# Replacements in a minibinder against a DUF3862 domain-containing protein

The target was a DUF3862 domain-containing protein from Apilactobacillus.

Target sequence: MKKFASIATISLLALTISACGNSNDKKGTNNSSSSSKVVNNSKVTMDHYQAIKLSSMMDNSGGDSEKTVKNILGKPSKISTSETNGKKMVTYTWDKLNTSFKAKNVNVGFNDGKAMTKSYANLNLNQMKPLDSSKVKSIKNGASYQDVINKLGTPSAESSAGSGNMAMTESIYLTSTKGDATGFTFMGGHVSQISTNKIK

Starting binder sequence: MLRYGDKEVHIIEREVTDPESGERYLVVFVLLVDPDGDIQAFLPLIFRYRNPDGEEYRELDYVPPEVAEIYERNR

In silico complex, binder last:
């Protein structure tokens, strides 16, 4: 794969180097979220996360607006904003999650005011119960995202981009306390690749 | 062993092609694992390919600022 010259250019505009993404930095607090239609939700559930509709990577159509996401998830704990090539990029973070959701935070990334990406991670490798490898091996290419969640439960980490047949999701499940993990790549909501990794 | 400070970096690259338009995308997933075992999953990076005269170009289509530096230093 050739090197990404474009990333180097964009990195200079990102100048928010004090953040490694999912930090719970309170910079950029939600002073704009006090509109009369904002519905605050005290805790985010996995169902709330899954309900966020992402836009098409091709034309940014179909994604939930910032207002709609706030109605579903409530007031974010942190908002980060940057601008690249006249295009506003905004990230919302929630750190008050329901116990059904064992992640530290949920993130939603917006492209021109529409949700394009979302992610979460579980709390800690040493506190997560590894999934039985026999359950993981029962998942085959073509399995739906919801079937995988129903069979295996919440992933240790997950990130998603896009919608429709181009939607991409990577879900990571621990299979040992030593960082062995299985990754499921979903394309269009169906498993397209299964990989094994060592995380730590 | 990719690292960012005291954290391990895990980078997962996935190419996807739109079957209708033929446009190609690279979606990049980044995880950090700190020494205490905490996992951070970033919002993905999205790049759109351009292919003038058989050359591949990548244009950043969506780059969350918090992850771009980590990816650049470890690609």
């Amino acid at each position: 794969m050739k090197k990404f010259a474009s990333i180097a250019t964009i990195s200079l505009l990102a100048l928010t180097i004090s953040a490694c993404g999912n930090s719970n930095d309170k910079k950029g607090t939600n002073n704009s979220s006090s509109s009369s239609k904002v519905v605050n939700n005290s805790k985010v559930t996995m169902d709330h996360y899954q309900a966020i509709k992402l836009s098409s990577m091709m034309d940014n159509s179909g994604g939930d607006s910032e207002k709609t996401v706030k109605n579903i998830l409530g007031k974010p704990s942190k908002i980060s904003t940057s601008e690249t090539n006249g295009k506003k990029m905004v990230t919302y973070t929630w750190d008050k999650l329901n116990t059904s959701f064992k992640a530290k935070n949920v993130n939603v990334g917006f492209n021109d005011g529409k949700a394009m990406t979302k992610s979460y991670a579980n709390l800690n490798l040493n506190q997560m119960k590894p999934l039985d490898s026999s359950k993981v091996k029962s998942i085959k290419n073509g399995a739906s995202y919801q079937d995988v969640i129903n069979k295996l439960g919440t992933p240790s980490a997950e990130s998603s981009a896009g919608s429709g047949n181009m939607a991409m999701t990577e879900s990571i499940y621990l299979t040992s306390t030593k960082g062995d993990a299985t990754g499921f790549t979903f394309m269009g909501g169906h498993v397209s690749q299964i990989s094994t990794n060592k995380i730590k | 062993m990719l690292r960012y400070g005291d954290k391990e970096v895990h980078i997962i690259e996935r190419e996807v092609t739109d079957p209708e338009s033929g446009e190609r995308y690279l979606v990049v997933f980044v995880l950090l694992v700190d020494p205490d075992g905490d996992i951070q999953a970033f919002l993905p990076l999205i790049f759109r390919y351009r292919n003038p005269d058989g050359e591949e170009y990548r244009e950043l289509d969506y780059v969350p600022p918090e992850v771009a530096e980590i990816y650049e230093r470890n690609r």

All structures and outcomes described here were computed, and none was confirmed by experiment.

## Step 1. V63S

V63S was predicted to make the binder more potent at binding the target than the template (the best design so far, here the starting sequence). Val63, in the binder's fourth strand, only grazed target Met89, and the smaller, polar serine lightly touched target Ser82, Thr84 and Met89. The backbone of binder Leu60 gained a hydrogen bond to target Asn85, while binder Asp38 lost contact with target Lys104. Any benefit was probably indirect. V63S was carried forward.

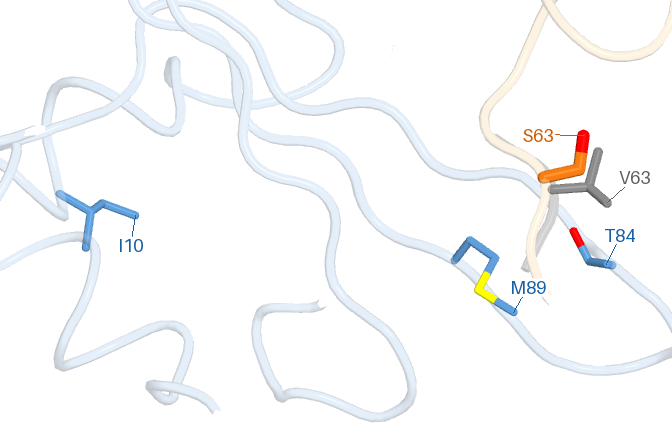
V63S near target Thr84 and Met89, with the old side chain in gray, the new one in orange and target residues in blue. These views use one predicted model apiece and draw its polar contacts as dashes; the text goes by what most predictions agree on, which may be fewer bonds.

## Step 2. I12R

For the I12R variant, the modelled interface bound about as well as the template's. Ile12, in the binder's first strand, lay against target Glu170. Arginine kept that contact and added a salt bridge, whose benefit may have been offset by the cost of stripping water from two charged groups. Ile12 was retained.

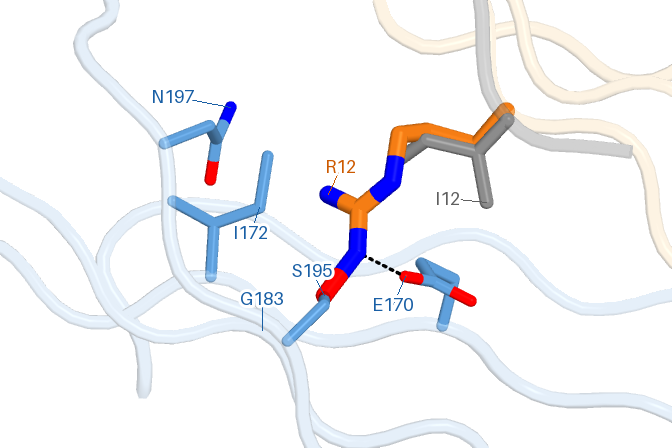
I12R with target Glu170, Ile172, Ser195 and Asn197.

## Step 3. P65V

The P65V variant was predicted to engage the target far less strongly than the template did. Binder Pro65, in the loop after the fourth strand, had rested against target Ser82, whereas valine found no stable partner. The binder shifted, and despite new contacts elsewhere, its Leu60 lost target Thr84 and Asn85 and its Tyr62 lost target Met89. Proline restricts the backbone and may have held the adjoining strand in place. The replacement was discarded.

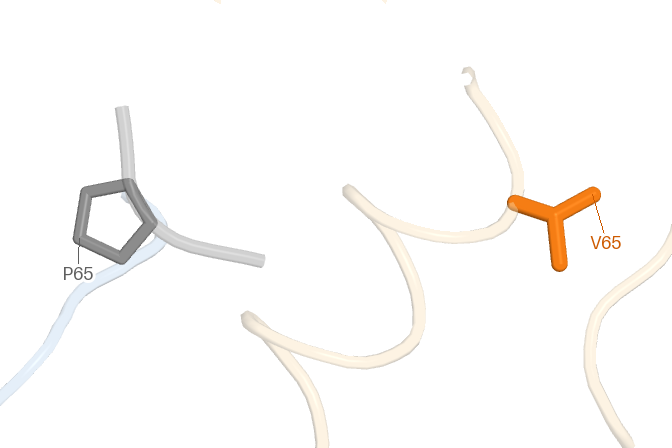
P65V, with the old binder laid onto the new pose and no target residue close enough to be drawn.

## Step 4. E8F/F42L

When E8F/F42L was introduced into the template, predicted binding improved. In the binder's first strand, Glu8 had only brushed target Ile199 and Lys200, whereas phenylalanine lay against Lys200. In the third strand, Phe42 had made a backbone hydrogen bond to target Ser159; leucine instead nestled against target Ala157, Glu158, Ser159 and Glu170.

The pose shifted, bringing binder Met1 onto target Ile199 and Lys200 and letting binder His10 hydrogen-bond to the Ile199 backbone, although binder Asp36 lost its bond to target Asn124. Closer packing at either site could have contributed. Both replacements were kept.

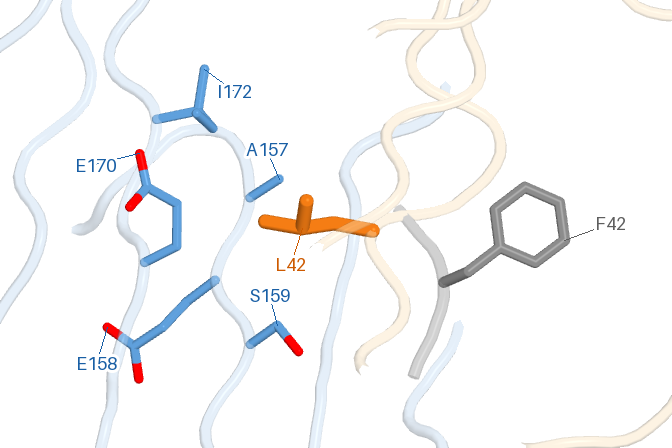
F42L with target Ala157, Glu158, Ser159 and Glu170.

## Step 5. F8I

With F8I, binding was expected to stay level with the template. Isoleucine lay against target Lys200 as phenylalanine had, although the pose moved and binder Met1 lost target Ile199 and Lys200. An aromatic ring therefore seemed unnecessary at binder position 8, and the Met1 contacts dispensable. The template kept Phe8.

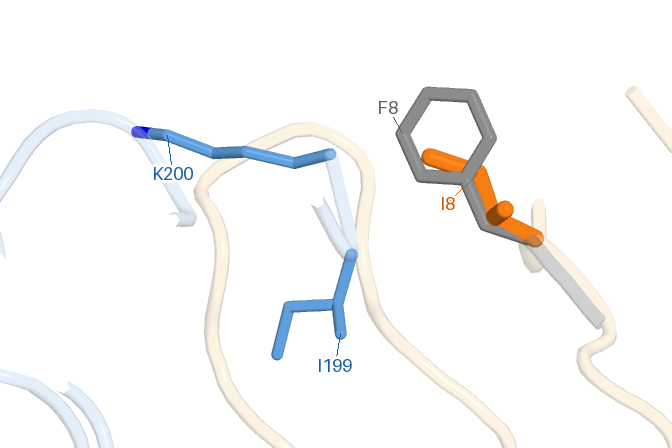
F8I beside target Ile199 and Lys200.

## Step 6. V27F/P65M

V27F/P65M was predicted to leave the binder far less potent at binding than the template. Val27, in the binder's second strand, had touched target Met57 and Met168; the bulkier phenylalanine traded Met57 for Ala161. Methionine at binder position 65 lost the proline's contacts with target Ser80 and Ser82. As in step 3, the binder moved and its Leu60 parted from target Thr84 and Asn85. Removing the proline might suffice to explain the decline, so V27F could not be judged separately. Neither was kept.

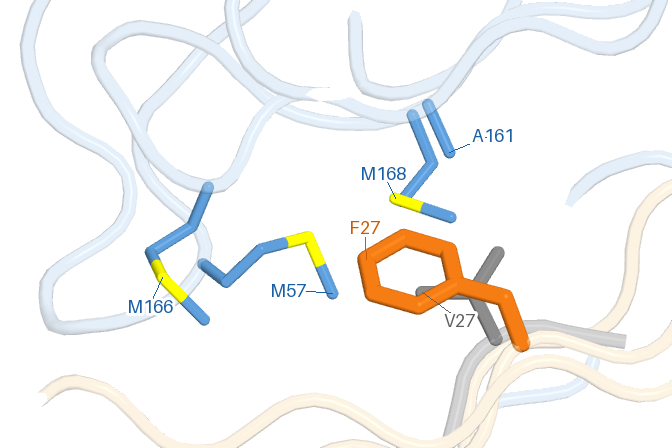
V27F among target Met57, Ala161, Met166 and Met168.

## Step 7. D18E/P65L

For the D18E/P65L variant, the interface was computed to bind worse than the template's. In the binder's first strand, the longer Glu18 kept the aspartate's contact with target Met166 and also reached Met58. Binder Leu65 had no lasting contact, and binder Leu60 again lost target Thr84 and Asn85. The shifted pose also broke the hydrogen bond from binder Arg48 to the target Met57 backbone and put binder Arg75 near the like-charged target Lys104. A third decline without Pro65 pointed to the proline, though D18E was not tested alone. The pair was discarded.

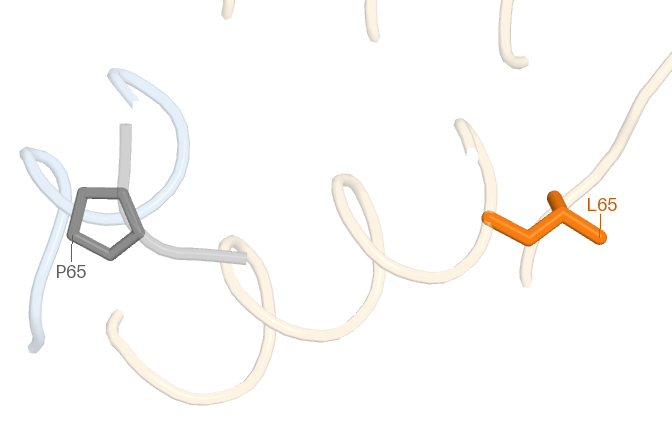
P65L, with the old binder laid onto the new pose and no target residue near enough to appear.

## Step 8. Q40E/P64N

The Q40E/P64N variant was predicted to engage the target more strongly than the template did. Gln40, in the binder's third strand, had scarcely reached target Ala121, whereas the negatively charged glutamate formed a salt bridge with target Lys104. Binder loop position 64 stayed peripheral, with proline skimming target Ser82 and Thr91, and asparagine Thr91 and Asn107.

In the new pose, binder Glu59 paired with target Lys87, and binder Leu43 and Ile46 met target Asn107 and Thr117, respectively. The Leu60 bond to target Asn85 was among the contacts lost, so it was evidently not essential. Charge pairing and a freer loop were both plausible causes of the gain. Both replacements entered the template.

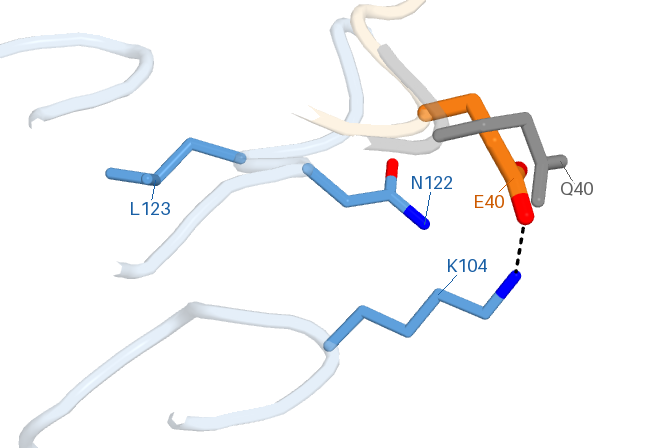
Q40E with target Lys104, Asn122 and Leu123.

## Step 9. D61V

When D61V was introduced, predicted binding held steady relative to the template. Asp61, in the binder's fourth strand, had formed a salt bridge with target Lys87. Valine instead touched target Met116 and made a backbone hydrogen bond to target Asn111. Binder Glu59 also lost Lys87, while binder Glu66 paired with target Lys78, so gains and losses may have cancelled. Asp61 stayed.

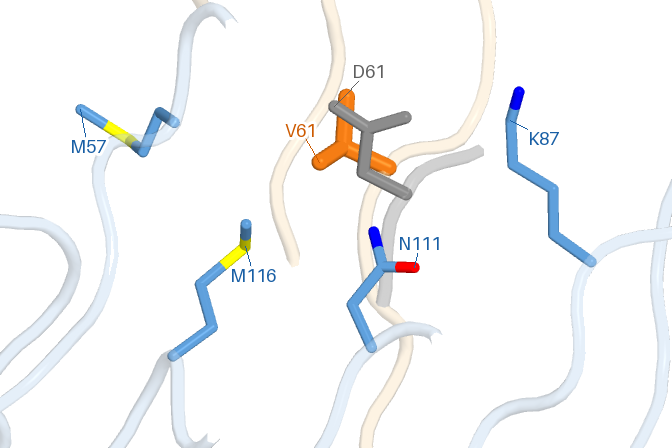
D61V with target Lys87, Asn111 and Met116.

## Step 10. V33E

With V33E, binding was expected to decrease relative to the template. Val33, in the binder's second strand, had made a nonpolar contact with target Ile199. Glutamate touched both Ile199 and Lys200 but formed no salt bridge. The binder shifted, its Met1 lost both residues and its Phe8 lost Lys200. A charged group probably suited this hydrophobic patch poorly, and Val33 was retained.

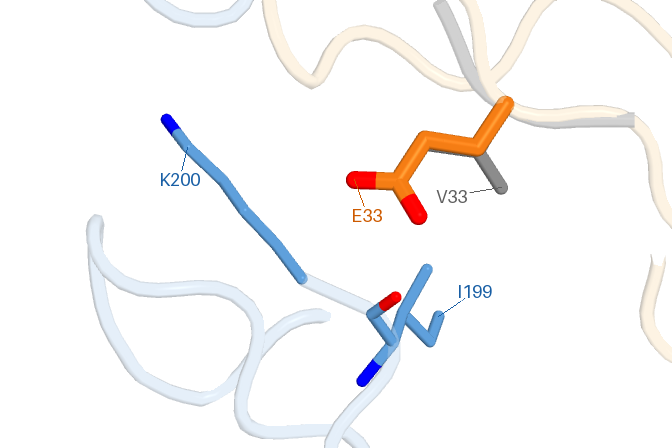
V33E beside target Ile199 and Lys200, with the old binder laid onto the new pose.

## Step 11. R48Y/L60W

R48Y/L60W was predicted to render the binder far less potent at binding than the template. Arg48, in the binder's third strand, had hydrogen-bonded to the backbone of target Met57 and Met58; tyrosine kept only the Met57 bond. Binder Leu60 had lain against target Met89, whereas tryptophan touched target Asn111 and Met116 and hydrogen-bonded to Asn111. The pose changed, separating binder Glu59 from target Lys87 and breaking the bond from binder Tyr62 to target Thr91. The lost backbone bond, the bulky tryptophan or both may have been responsible. Neither replacement was adopted.

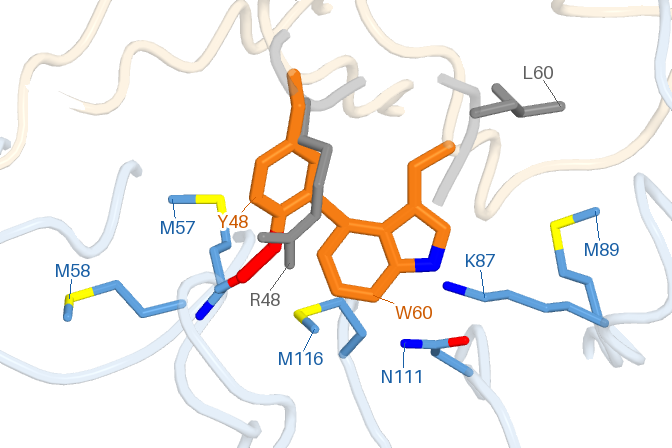
R48Y/L60W with target Met57, Met58, Met89, Asn111 and Met116.

## Step 12. D18N

For the D18N variant, the modelled interface bound much like the template's. Binder Asp18 had touched target Met58 and Met166, and its neutral counterpart kept only Met166. With no salt bridge at stake, the charge appeared to matter little. The template was unchanged.

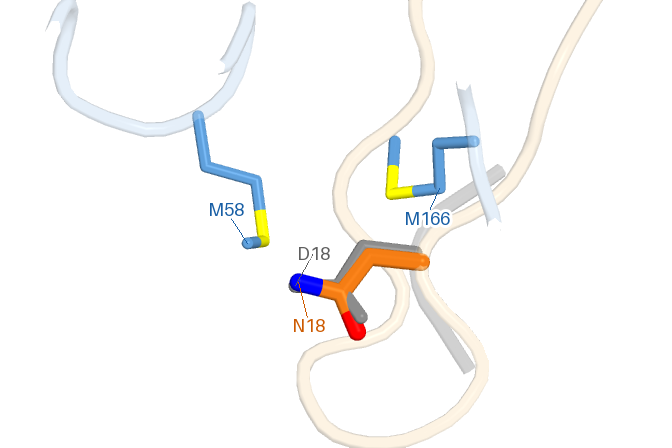
D18N next to target Met58 and Met166.

## Step 13. G37F/E59Q

The G37F/E59Q variant was predicted to engage the target far less strongly than the template did. Gly37, in a binder loop, had sat just within reach of target Leu174 and Lys200, and binder Glu59 had paired with target Lys87. The variant could not be placed reliably, so its contacts were unknown. Phenylalanine may have crowded or strained the loop, the likelier cause given that the Glu59 salt bridge had been lost without net harm in step 9. Both were rejected.

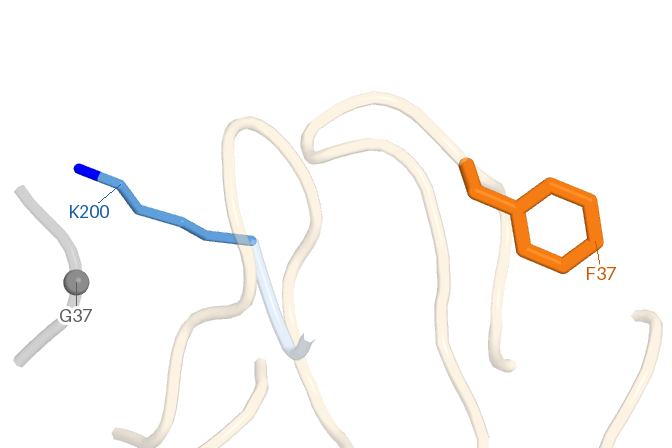
G37F near target Lys200, with the variant laid onto the earlier design's pose.

## Step 14. F8S/L43M

When F8S/L43M was introduced into the template, predicted binding declined sharply. Binder Phe8 had covered target Lys200, and Leu43, in the third strand, had touched target Asn107. No dependable pose emerged. Serine offers little of the nonpolar surface shared by phenylalanine and isoleucine, but the more flexible methionine could also have contributed. The template stood.

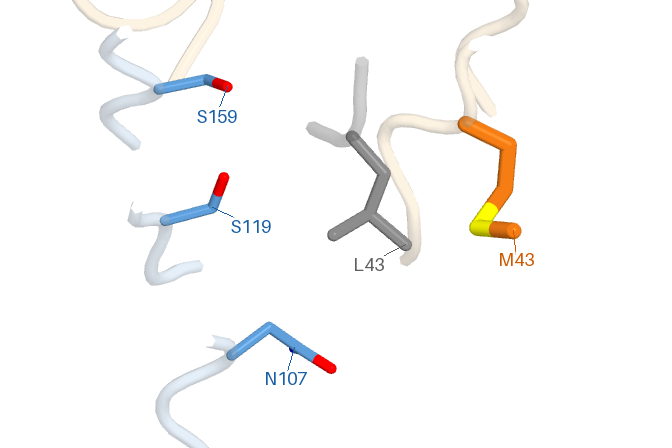
L43M near target Asn107, Ser119 and Ser159, with the variant laid onto the earlier design's pose.

## Step 15. I12V/L43R

With I12V/L43R, binding was expected to fall below that of the template. Binder Val12 preserved the isoleucine's contact with target Glu170. Binder Arg43 gave up the leucine's contact with target Asn107, reaching Thr91 and Gly109 and hydrogen-bonding to Thr91. As the pose shifted, binder His10 and Asp36 lost hydrogen bonds to target Ile199 and Lys200, respectively. The long, charged arginine may have displaced the binder, although the two effects were not separated. Neither was carried forward.

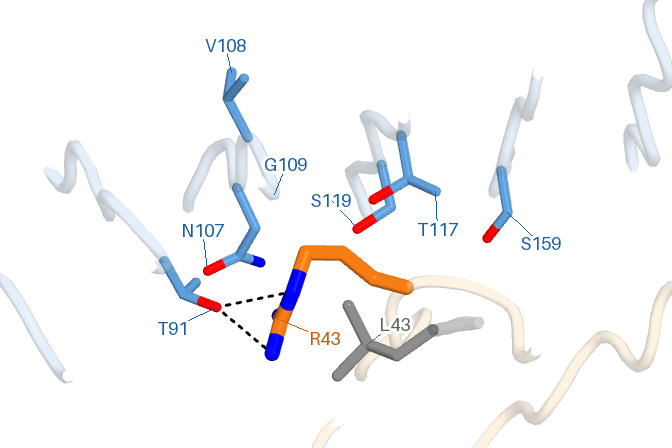
L43R with target Thr91, Asn107, Gly109 and Thr117.

## Step 16. F8H/P35L

F8H/P35L was predicted to make the binder far less potent at binding than the template. Binder Phe8 had lain against target Lys200, which the binder's loop residue Pro35 only grazed. The variant's placement was too uncertain to assign contacts. Histidine is more polar than phenylalanine, and leucine lacks proline's backbone restraint, so either could have unsettled this region. Both were discarded.

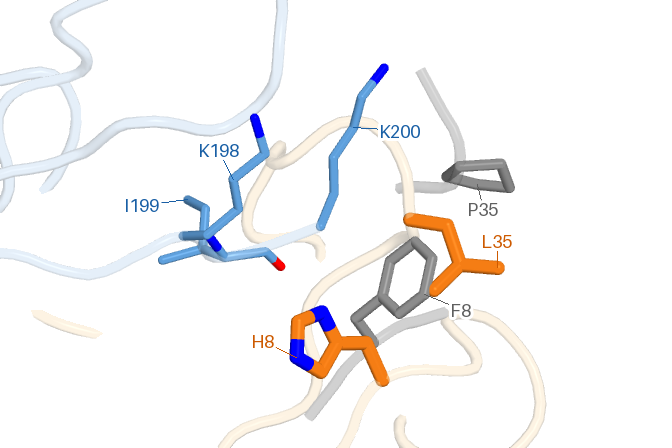
F8H/P35L near target Lys198, Ile199 and Lys200, with the variant laid onto the earlier design's pose.

## Final design and target preferences

The best design arose in step 8 and carried E8F/Q40E/F42L/V63S/P64N. It had a confidently modelled interface and was predicted to bind far better than the starting binder.

Final binder sequence: MLRYGDKFVHIIEREVTDPESGERYLVVFVLLVDPDGDIEALLPLIFRYRNPDGEEYRELDYSNPEVAEIYERNR

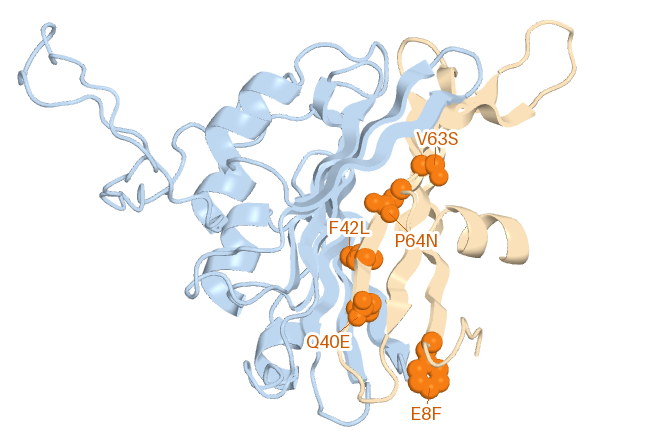
The final complex, with the target in pale blue, the binder in pale orange and side chains differing from the start as orange spheres.

The predictions favored nonpolar cover for target Ile199 and Lys200, supplied by binder Leu31, Val33 and either phenylalanine or isoleucine at position 8. Target Met57, Met166 and Met168 met a largely hydrophobic surface formed by binder Val16, Tyr25, Val27, Phe29 and Ile46. The best design also set Leu42 against target Ala157 to Ser159, Leu43 against target Asn107, and Leu60 and Tyr62 against target Met89.

Its polar contacts included an acidic residue at binder position 40 facing target Lys104, and Arg48 bonding to the backbone of target Met57 and Met58, though neither was tested alone. Charge seemed to matter little at binder positions 12, 18 and 61.

The predictions argued most directly against replacing binder Pro65 or placing glutamate at position 33. On the weaker evidence of paired replacements, they also disfavored polar residues at binder position 8, large aromatics at 37 and 60, longer side chains at 43, and the loss of Pro35 or Arg48.